The target was the flagellar protein FliL from Rhodobacterales.

Target sequence: MGHEPPSRPTEYVPVAFVPLETLIVSLGSEASGQHLIVTAELEVDPDYAAEVTTLSPRVLDVLNSYLRVVALEELSEPTSLIRMRAQMLRRIQVVTGAGRVRDLLITQFVVN

Starting minibinder sequence: ESKPLRDFKRFIKKNKELLRKEKPTKESEEFLKALEKAEENPTLENVEEVFKRLGEYNKDQGRIASFNLYADYRMPLLRSLLQ

Modelled complex:
Amino acid sequence: MGHEPPSRPTEYVPVAFVPLETLIVSLGSEASGQHLIVTAELEVDPDYAAEVTTLSPRVLDVLNSYLRVVALEELSEPTSLIRMRAQMLRRIQVVTGAGRVRDLLITQFVVN
Amino acid sequence: ESKPLRDFKRFIKKNKELLRKEKPTKESEEFLKALEKAEENPTLENVEEVFKRLGEYNKDQGRIASFNLYADYRMPLLRSLLQ
């Protein structure tokens, strides 16, 4: 019995991952001492991985600016997190250019 | 391999790297065991155990909250895939 190839299109869609430095963002009032810790990777077209890696500091700056204004109460709501992930991805795509970053994979998203 | 499963295996890899940088605790060792089991055999039961142990690990770390992959839309896709 031979293995039949998938019936999907014959196109191959390669992927590369660009790791981001861990973000530590002070929440709300700085006096609270609470910090959001985010570790993530960018799923990118391999043809653009070098360019996206070069833009990592700008990506981190955009994410930091977005996350600094998040209220702790907002973080406890699952629908808010889904919306936040989508907004972060969109802002990343603005600074990296169309067609380069396909997705944002969040591997740690916690409050101390 | 489907995207949800690939993303989950990437999640596993990155968390194992994080845990290796830390001094082991009972909770981190249990989380690592769950990660390894799900990496080798990604059944729904094993995947769900990863997120149970992630929660216990984060609680042991004194985290006020944890919003990783379970709160991300990827977990519903992965759960649907593995049913």

All structures and outcomes were computed rather than measured, with each effect judged by comparing predicted interfaces.

## Mutant 1: the loop and helix 4

With R63G, A65S, L69I and R74K, computed binding went down, and the starting design remained the baseline. In the binder's loop, Gly63 lost the arginine's hydrogen bond to target Asn112, and residues 64 and 65 lost their backbone hydrogen bonds to target Val111. In helix 4, Lys74 gave up the salt bridge to target Asp103. These losses apparently outweighed Ile69's new packing against target Leu81, Arg85, Ile106 and Phe109.

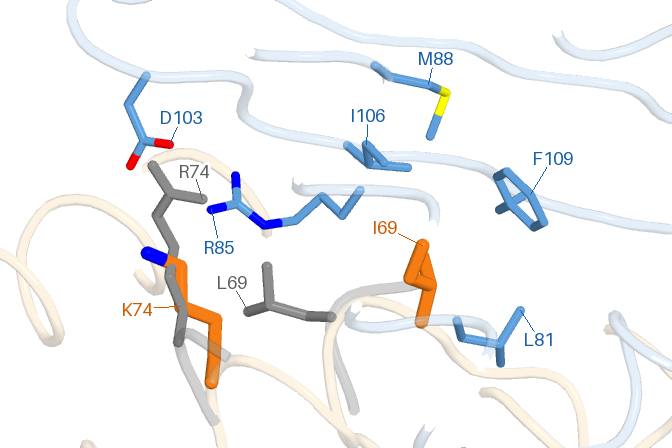
L69I and R74K near target Leu81, Arg85, Asp103 and Phe109, with the old binder laid onto the new pose (old side chains gray, new orange, target blue). These views use one predicted model apiece and draw its polar contacts as dashes; the discussion ignores those that don't recur across predictions.

## Mutant 2: position 72

The single swap D72L left predicted affinity essentially unchanged and was not kept. The aspartate in helix 4 had made no steady contact, whereas leucine reached the nonpolar target residues Pro78 and Leu81. Binder Arg74, however, lost its hydrogen bond to the backbone of target Leu104, which may have cancelled the gain.

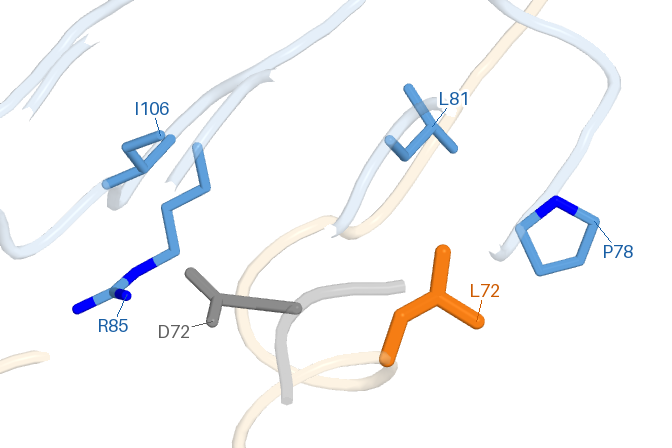
D72L beside target Pro78, Leu81, Arg85 and Ile106.

## Mutant 3: methionine at position 11

F11M lowered computed binding and was discarded. The phenylalanine in helix 1 had rested on target Thr107, which the more flexible methionine only grazed. Binder Arg74 also lost its bonds to target Asp103 and Leu104, suggesting that the effect spread beyond the swapped residue.

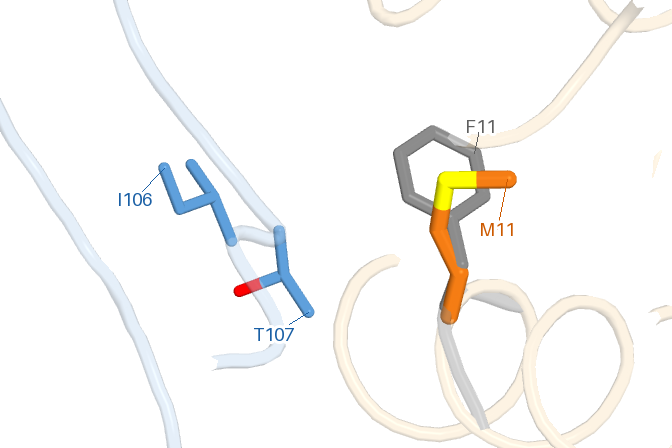
F11M beside target Ile106 and Thr107.

## Mutant 4: glycine at position 11

For F11G, predicted affinity was lower, and the baseline stood. Without a side chain, the position kept little contact with target Thr107, and binder Arg74 again lost its hydrogen bond to target Leu104. Since neither methionine nor glycine could substitute, the rigid ring probably helped seat helix 1 on the target's strand.

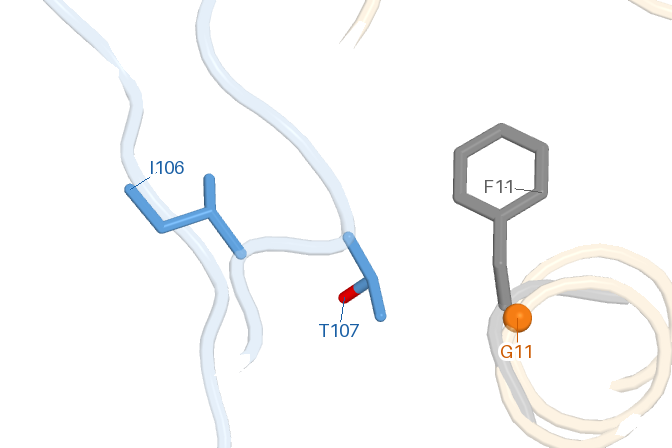
F11G beside target Ile106 and Thr107.

## Mutant 5: three aromatics and a leucine

When R63Y, S66Y, Y70F and D72L were combined, computed binding went up, and this mutant became the baseline. Binder Tyr63 traded the arginine's hydrogen bond for packing along target Val110, Val111 and Asn112. Leu72 settled against target Leu81, Ile82, Arg85 and Ile106, while Tyr66 and Phe70 made no steady contact. Broader nonpolar packing plausibly made up for a lost backbone hydrogen bond between binder Ala65 and target Val111. No swap could be credited alone, although D72L by itself had not sufficed.

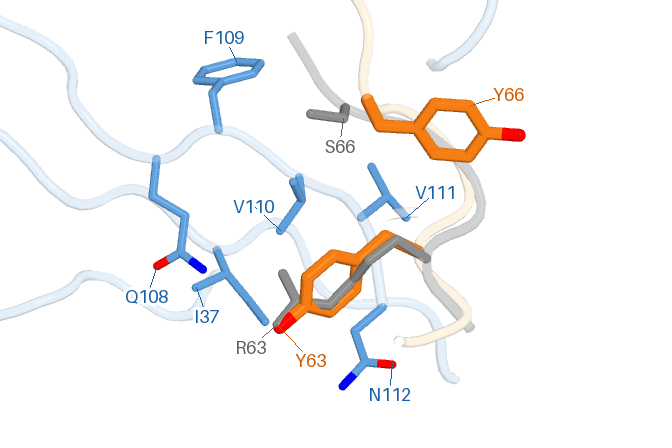
R63Y and S66Y along target Phe109, Val110, Val111 and Asn112.

## Mutant 6: positions 58, 63, 67 and 71

N58M, Y63N, F67L and A71I sent computed binding sharply down and were rejected. Binder Asn63 hydrogen-bonded to the backbone of target Val111 but packed only on Val110, and Ile64 lost its own backbone bond to Val111. Leu67 lacked the phenylalanine's contact with target Leu75. Ile71 gained packing on target Pro78, while Met58 remained peripheral. Removing two rings from the loop may have loosened its hold.

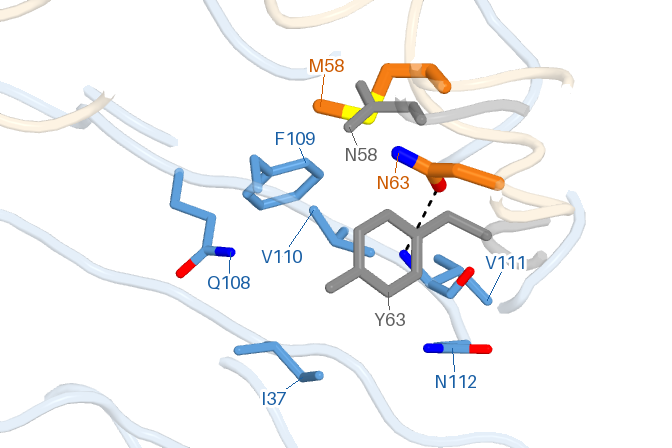
Y63N and N58M near target Val110, Val111 and Asn112.

## Mutant 7: positions 9, 18, 65 and 72

Predicted affinity was lower with K9R, L18M, A65I and L72E, so the baseline stayed. The two helix 1 swaps changed little at the interface, and Ile65 added contact with target Leu75. Binder Glu72 formed a salt bridge with target Arg85 but gave up the leucine's packing on Leu81 and Ile106. A charge pair seemed a poor exchange on this largely nonpolar patch, though the swap was not isolated.

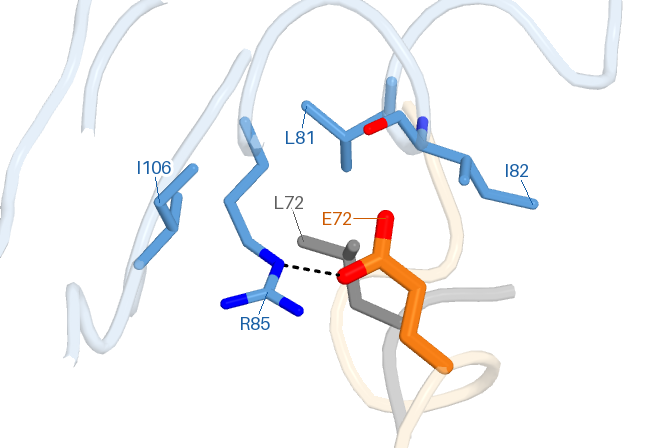
L72E among target Leu81, Ile82, Arg85 and Ile106.

## Mutant 8: position 74

R74Y raised computed binding and was carried into a new baseline. Binder Arg74 had made no steady contact since mutant 5, whereas tyrosine packed on target Leu105. An aromatic ring probably suited that leucine better than an unpaired charge did. Other contacts shifted too: binder Leu69 gained target Phe109, Phe67 exchanged target Leu75 for Pro78, and Asn15 lost its hydrogen bond to target Thr107.

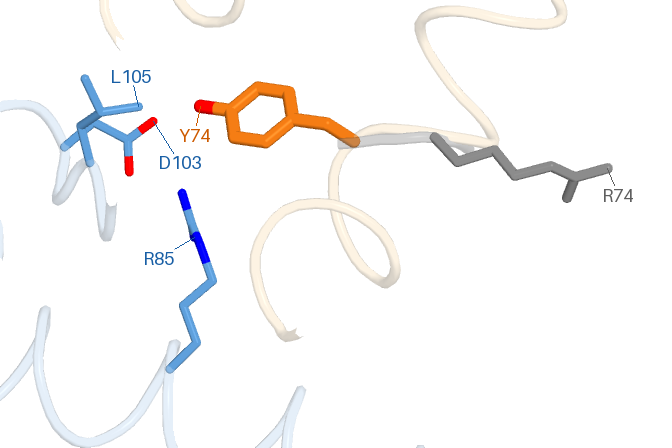
R74Y near target Arg85, Asp103 and Leu105.

## Mutant 9: positions 10, 67, 72 and 74

Under R10Y, F67E, L72W and Y74E, predicted affinity was much lower, and none of the swaps was kept. Binder Tyr10 still packed on target Phe17 and Leu105 but could not form the arginine's salt bridge to Glu41. Glu67 lost the contacts with target Ser76, Pro78 and Leu81, and Trp72 also missed Leu81. Glu74 left target Leu105 and sat near the like-charged Asp103, so repulsion probably compounded the lost packing.

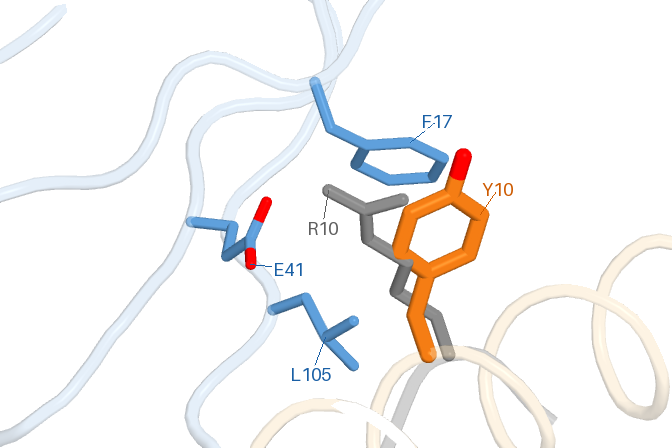
R10Y beside target Phe17, Glu41 and Leu105.

## Mutant 10: helices 1 and 4

After D7P, L69M, F70L and Y74P, computed binding fell steeply, leaving the baseline in place. The mutant could not be positioned reliably, so its contacts were unknown. In the baseline, binder Asp7, Phe70 and Tyr74 had all touched target Leu105, and Leu69 had packed on Leu81 and Phe109. Proline lacks a backbone amide hydrogen and may have distorted both helices.

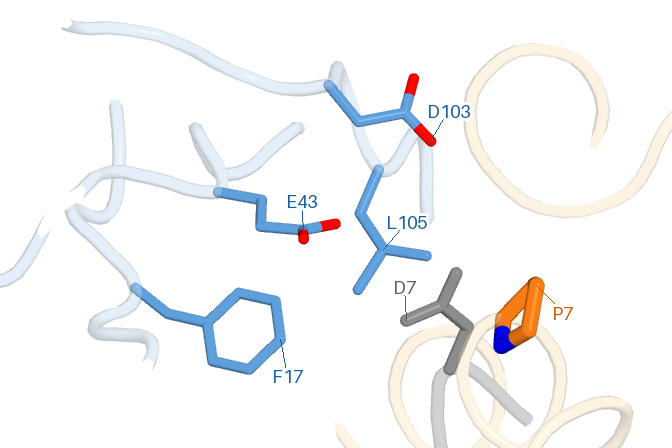
D7P near target Phe17, Glu43, Asp103 and Leu105, with the mutant laid onto the baseline's pose.

## Mutant 11: positions 64, 66, 72 and 77

The set I64K, Y66S, L72D and L77Y brought predicted affinity down and was dropped. Binder Lys64 preserved the backbone hydrogen bond to target Val111, and Ala65 regained another. Ser66 touched target Val110 instead of Ser76, while Tyr77 made no steady contact. Asp72, however, scarcely reached target Pro78, Leu81 and Ile82, and binder Phe67 and Tyr73 each lost a contact there. Weaker packing on this target helix was the likeliest cause.

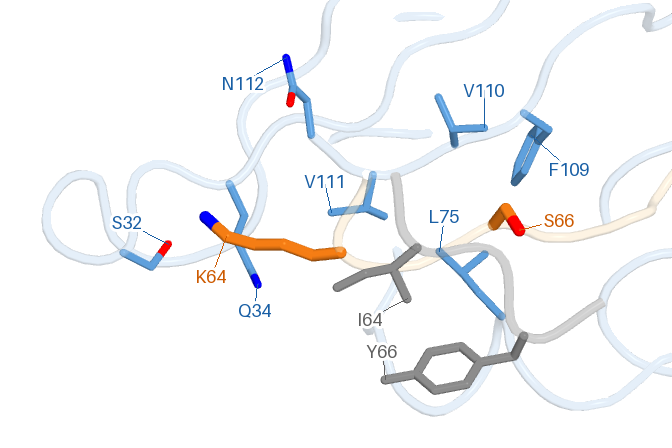
I64K and Y66S near target Gln34, Val110, Val111 and Asn112.

## Mutant 12: positions 7, 11, 58 and 73

With D7V, F11V, N58F and Y73D, predicted affinity was far lower, and the baseline was retained. No dependable pose emerged to explain the result. The swaps did remove two rings, binder Phe11 from target Thr107 and Tyr73 from target Ile82 and Arg85. Any relief from removing binder Asp7, close to the acidic target residues Glu43 and Asp103, was evidently insufficient.

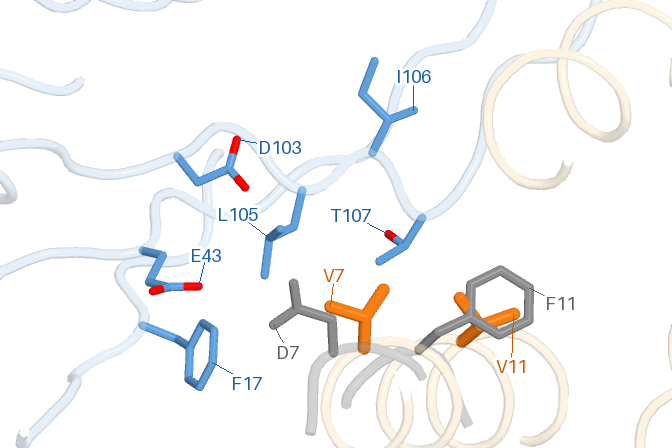
D7V and F11V near target Glu43, Asp103, Leu105 and Thr107.

## Mutant 13: positions 10, 15, 66 and 70

Computed binding went down markedly for R10L, N15Y, Y66L and F70R, which were set aside. The binder shifted on the target. Leu10 kept its packing but lost the salt bridge to target Glu41, and Tyr15 only brushed the surface. Leu66 and Arg70 lost the contacts their aromatic predecessors had made with target Ser76 and Leu105, respectively. As in mutant 9, nonpolar packing at position 10 may have been no substitute for the charge.

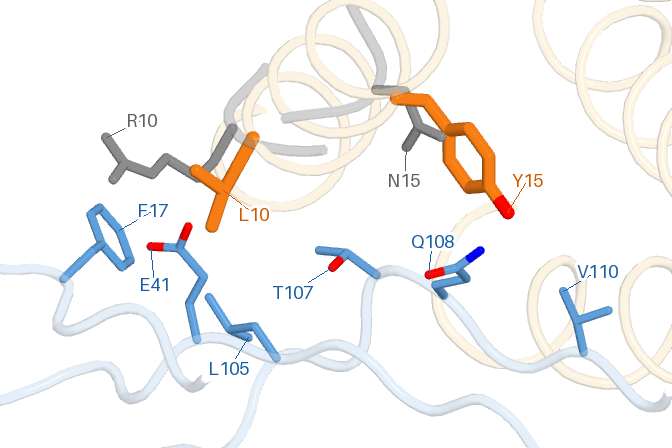
R10L and N15Y near target Phe17, Glu41, Leu105 and Thr107.

## Mutant 14: positions 7, 64, 67 and 72

D7E, I64R, F67L and L72K gave a much lower predicted affinity and were not adopted. The pose was too uncertain for contacts to be read. Binder Phe67 and Leu72 had jointly covered target Pro78 and Leu81, and a smaller side chain and a charged one would be expected to cover them less well. Glu7 also kept a negative charge at a position facing target acids.

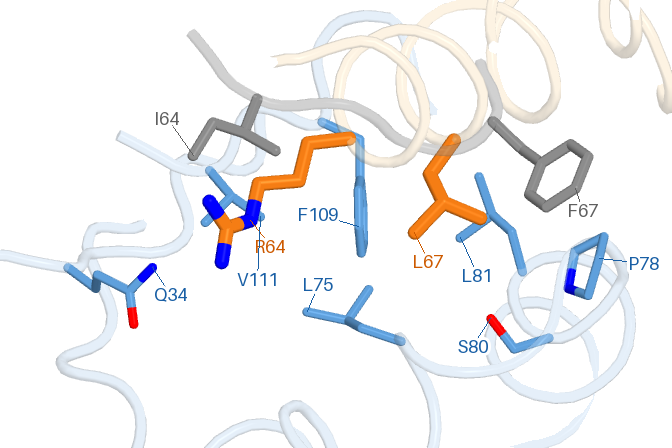
F67L and I64R near target Gln34, Pro78, Leu81 and Val111.

## Mutant 15: positions 6, 18, 63 and 66

R6K, L18Y, Y63I and Y66H produced a large drop in computed binding, so the baseline held. Although still positive, binder Lys6 lost both the arginine's salt bridge to target Glu43 and its packing on Val15, perhaps through shorter reach. Ile63 kept target Val110 but lost Asn112, and neither Tyr18 nor His66 made steady contact. Binder Tyr74 also left target Leu105, so the losses were spread widely.

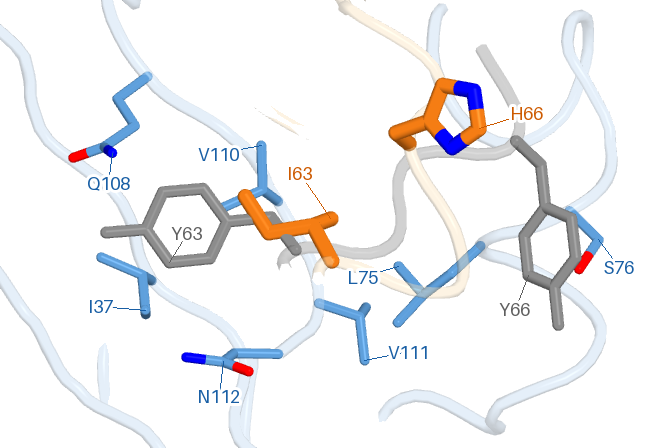
Y63I and Y66H near target Ser76, Val110, Val111 and Asn112.

## Mutant 16: position 58

Predicted affinity stayed about level with N58H, and the swap was not kept. The histidine in helix 3 packed on target Val110, which asparagine had only skimmed, and binder Ile64 gained packing on target Val111. These added contacts apparently counted for little.

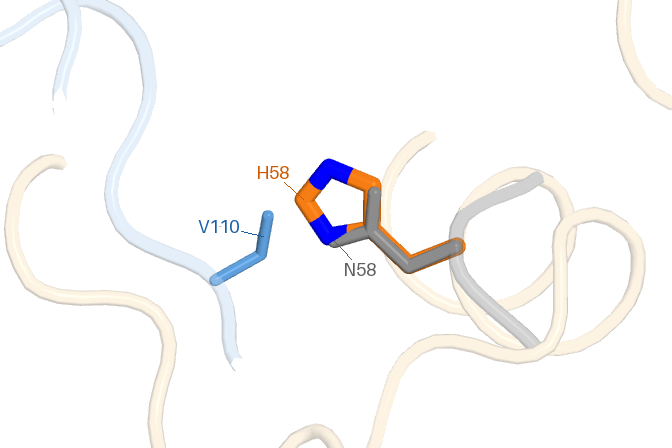
N58H beside target Val110.

## What the predictions favored

The best design overall was mutant 8, carrying R63Y, S66Y, Y70F, D72L and R74Y. Its interface was modelled with confidence, and its predicted affinity was far higher than that of the starting design.

Final sequence: ESKPLRDFKRFIKKNKELLRKEKPTKESEEFLKALEKAEENPTLENVEEVFKRLGEYNKDQGYIAYFNLFALYYMPLLRSLLQ

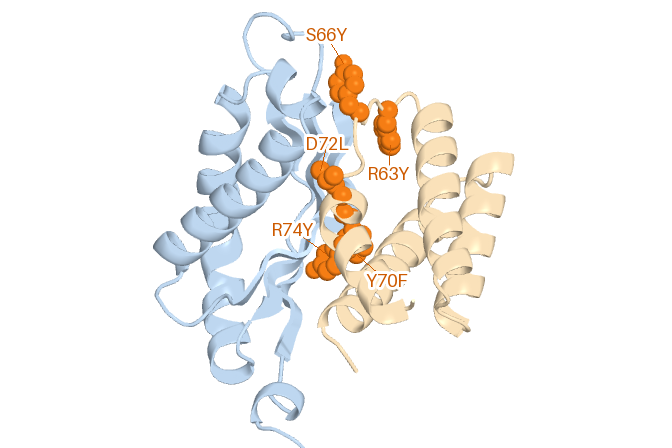
The final complex, with the target pale blue, the binder pale orange and side chains that differ from the start as orange spheres.

The predictions favored positive side chains along binder helix 1: Lys3, Arg6, Arg10 and Lys14 paired with target Glu41, Glu43 and Asp103. They also favored large nonpolar or aromatic groups on the target's strands, with binder Phe11 on Thr107, Phe70 and Tyr74 on Leu105, and Tyr63 on Val110 and Asn112, beside the backbone hydrogen bond from binder residue 64 to target Val111. The target's helical patch, from Ser76 to Arg85, was best covered by binder Tyr66, Phe67, Leu69, Leu72 and Tyr73.

Single swaps gave the firmest support, for phenylalanine at binder position 11 and tyrosine at 74. The combined mutants argued more tentatively against charges at positions 67, 70, 72 and 73, an acid at 74, prolines in the contacting helices, and replacing the arginines at 6 and 10 or the rings in the loop.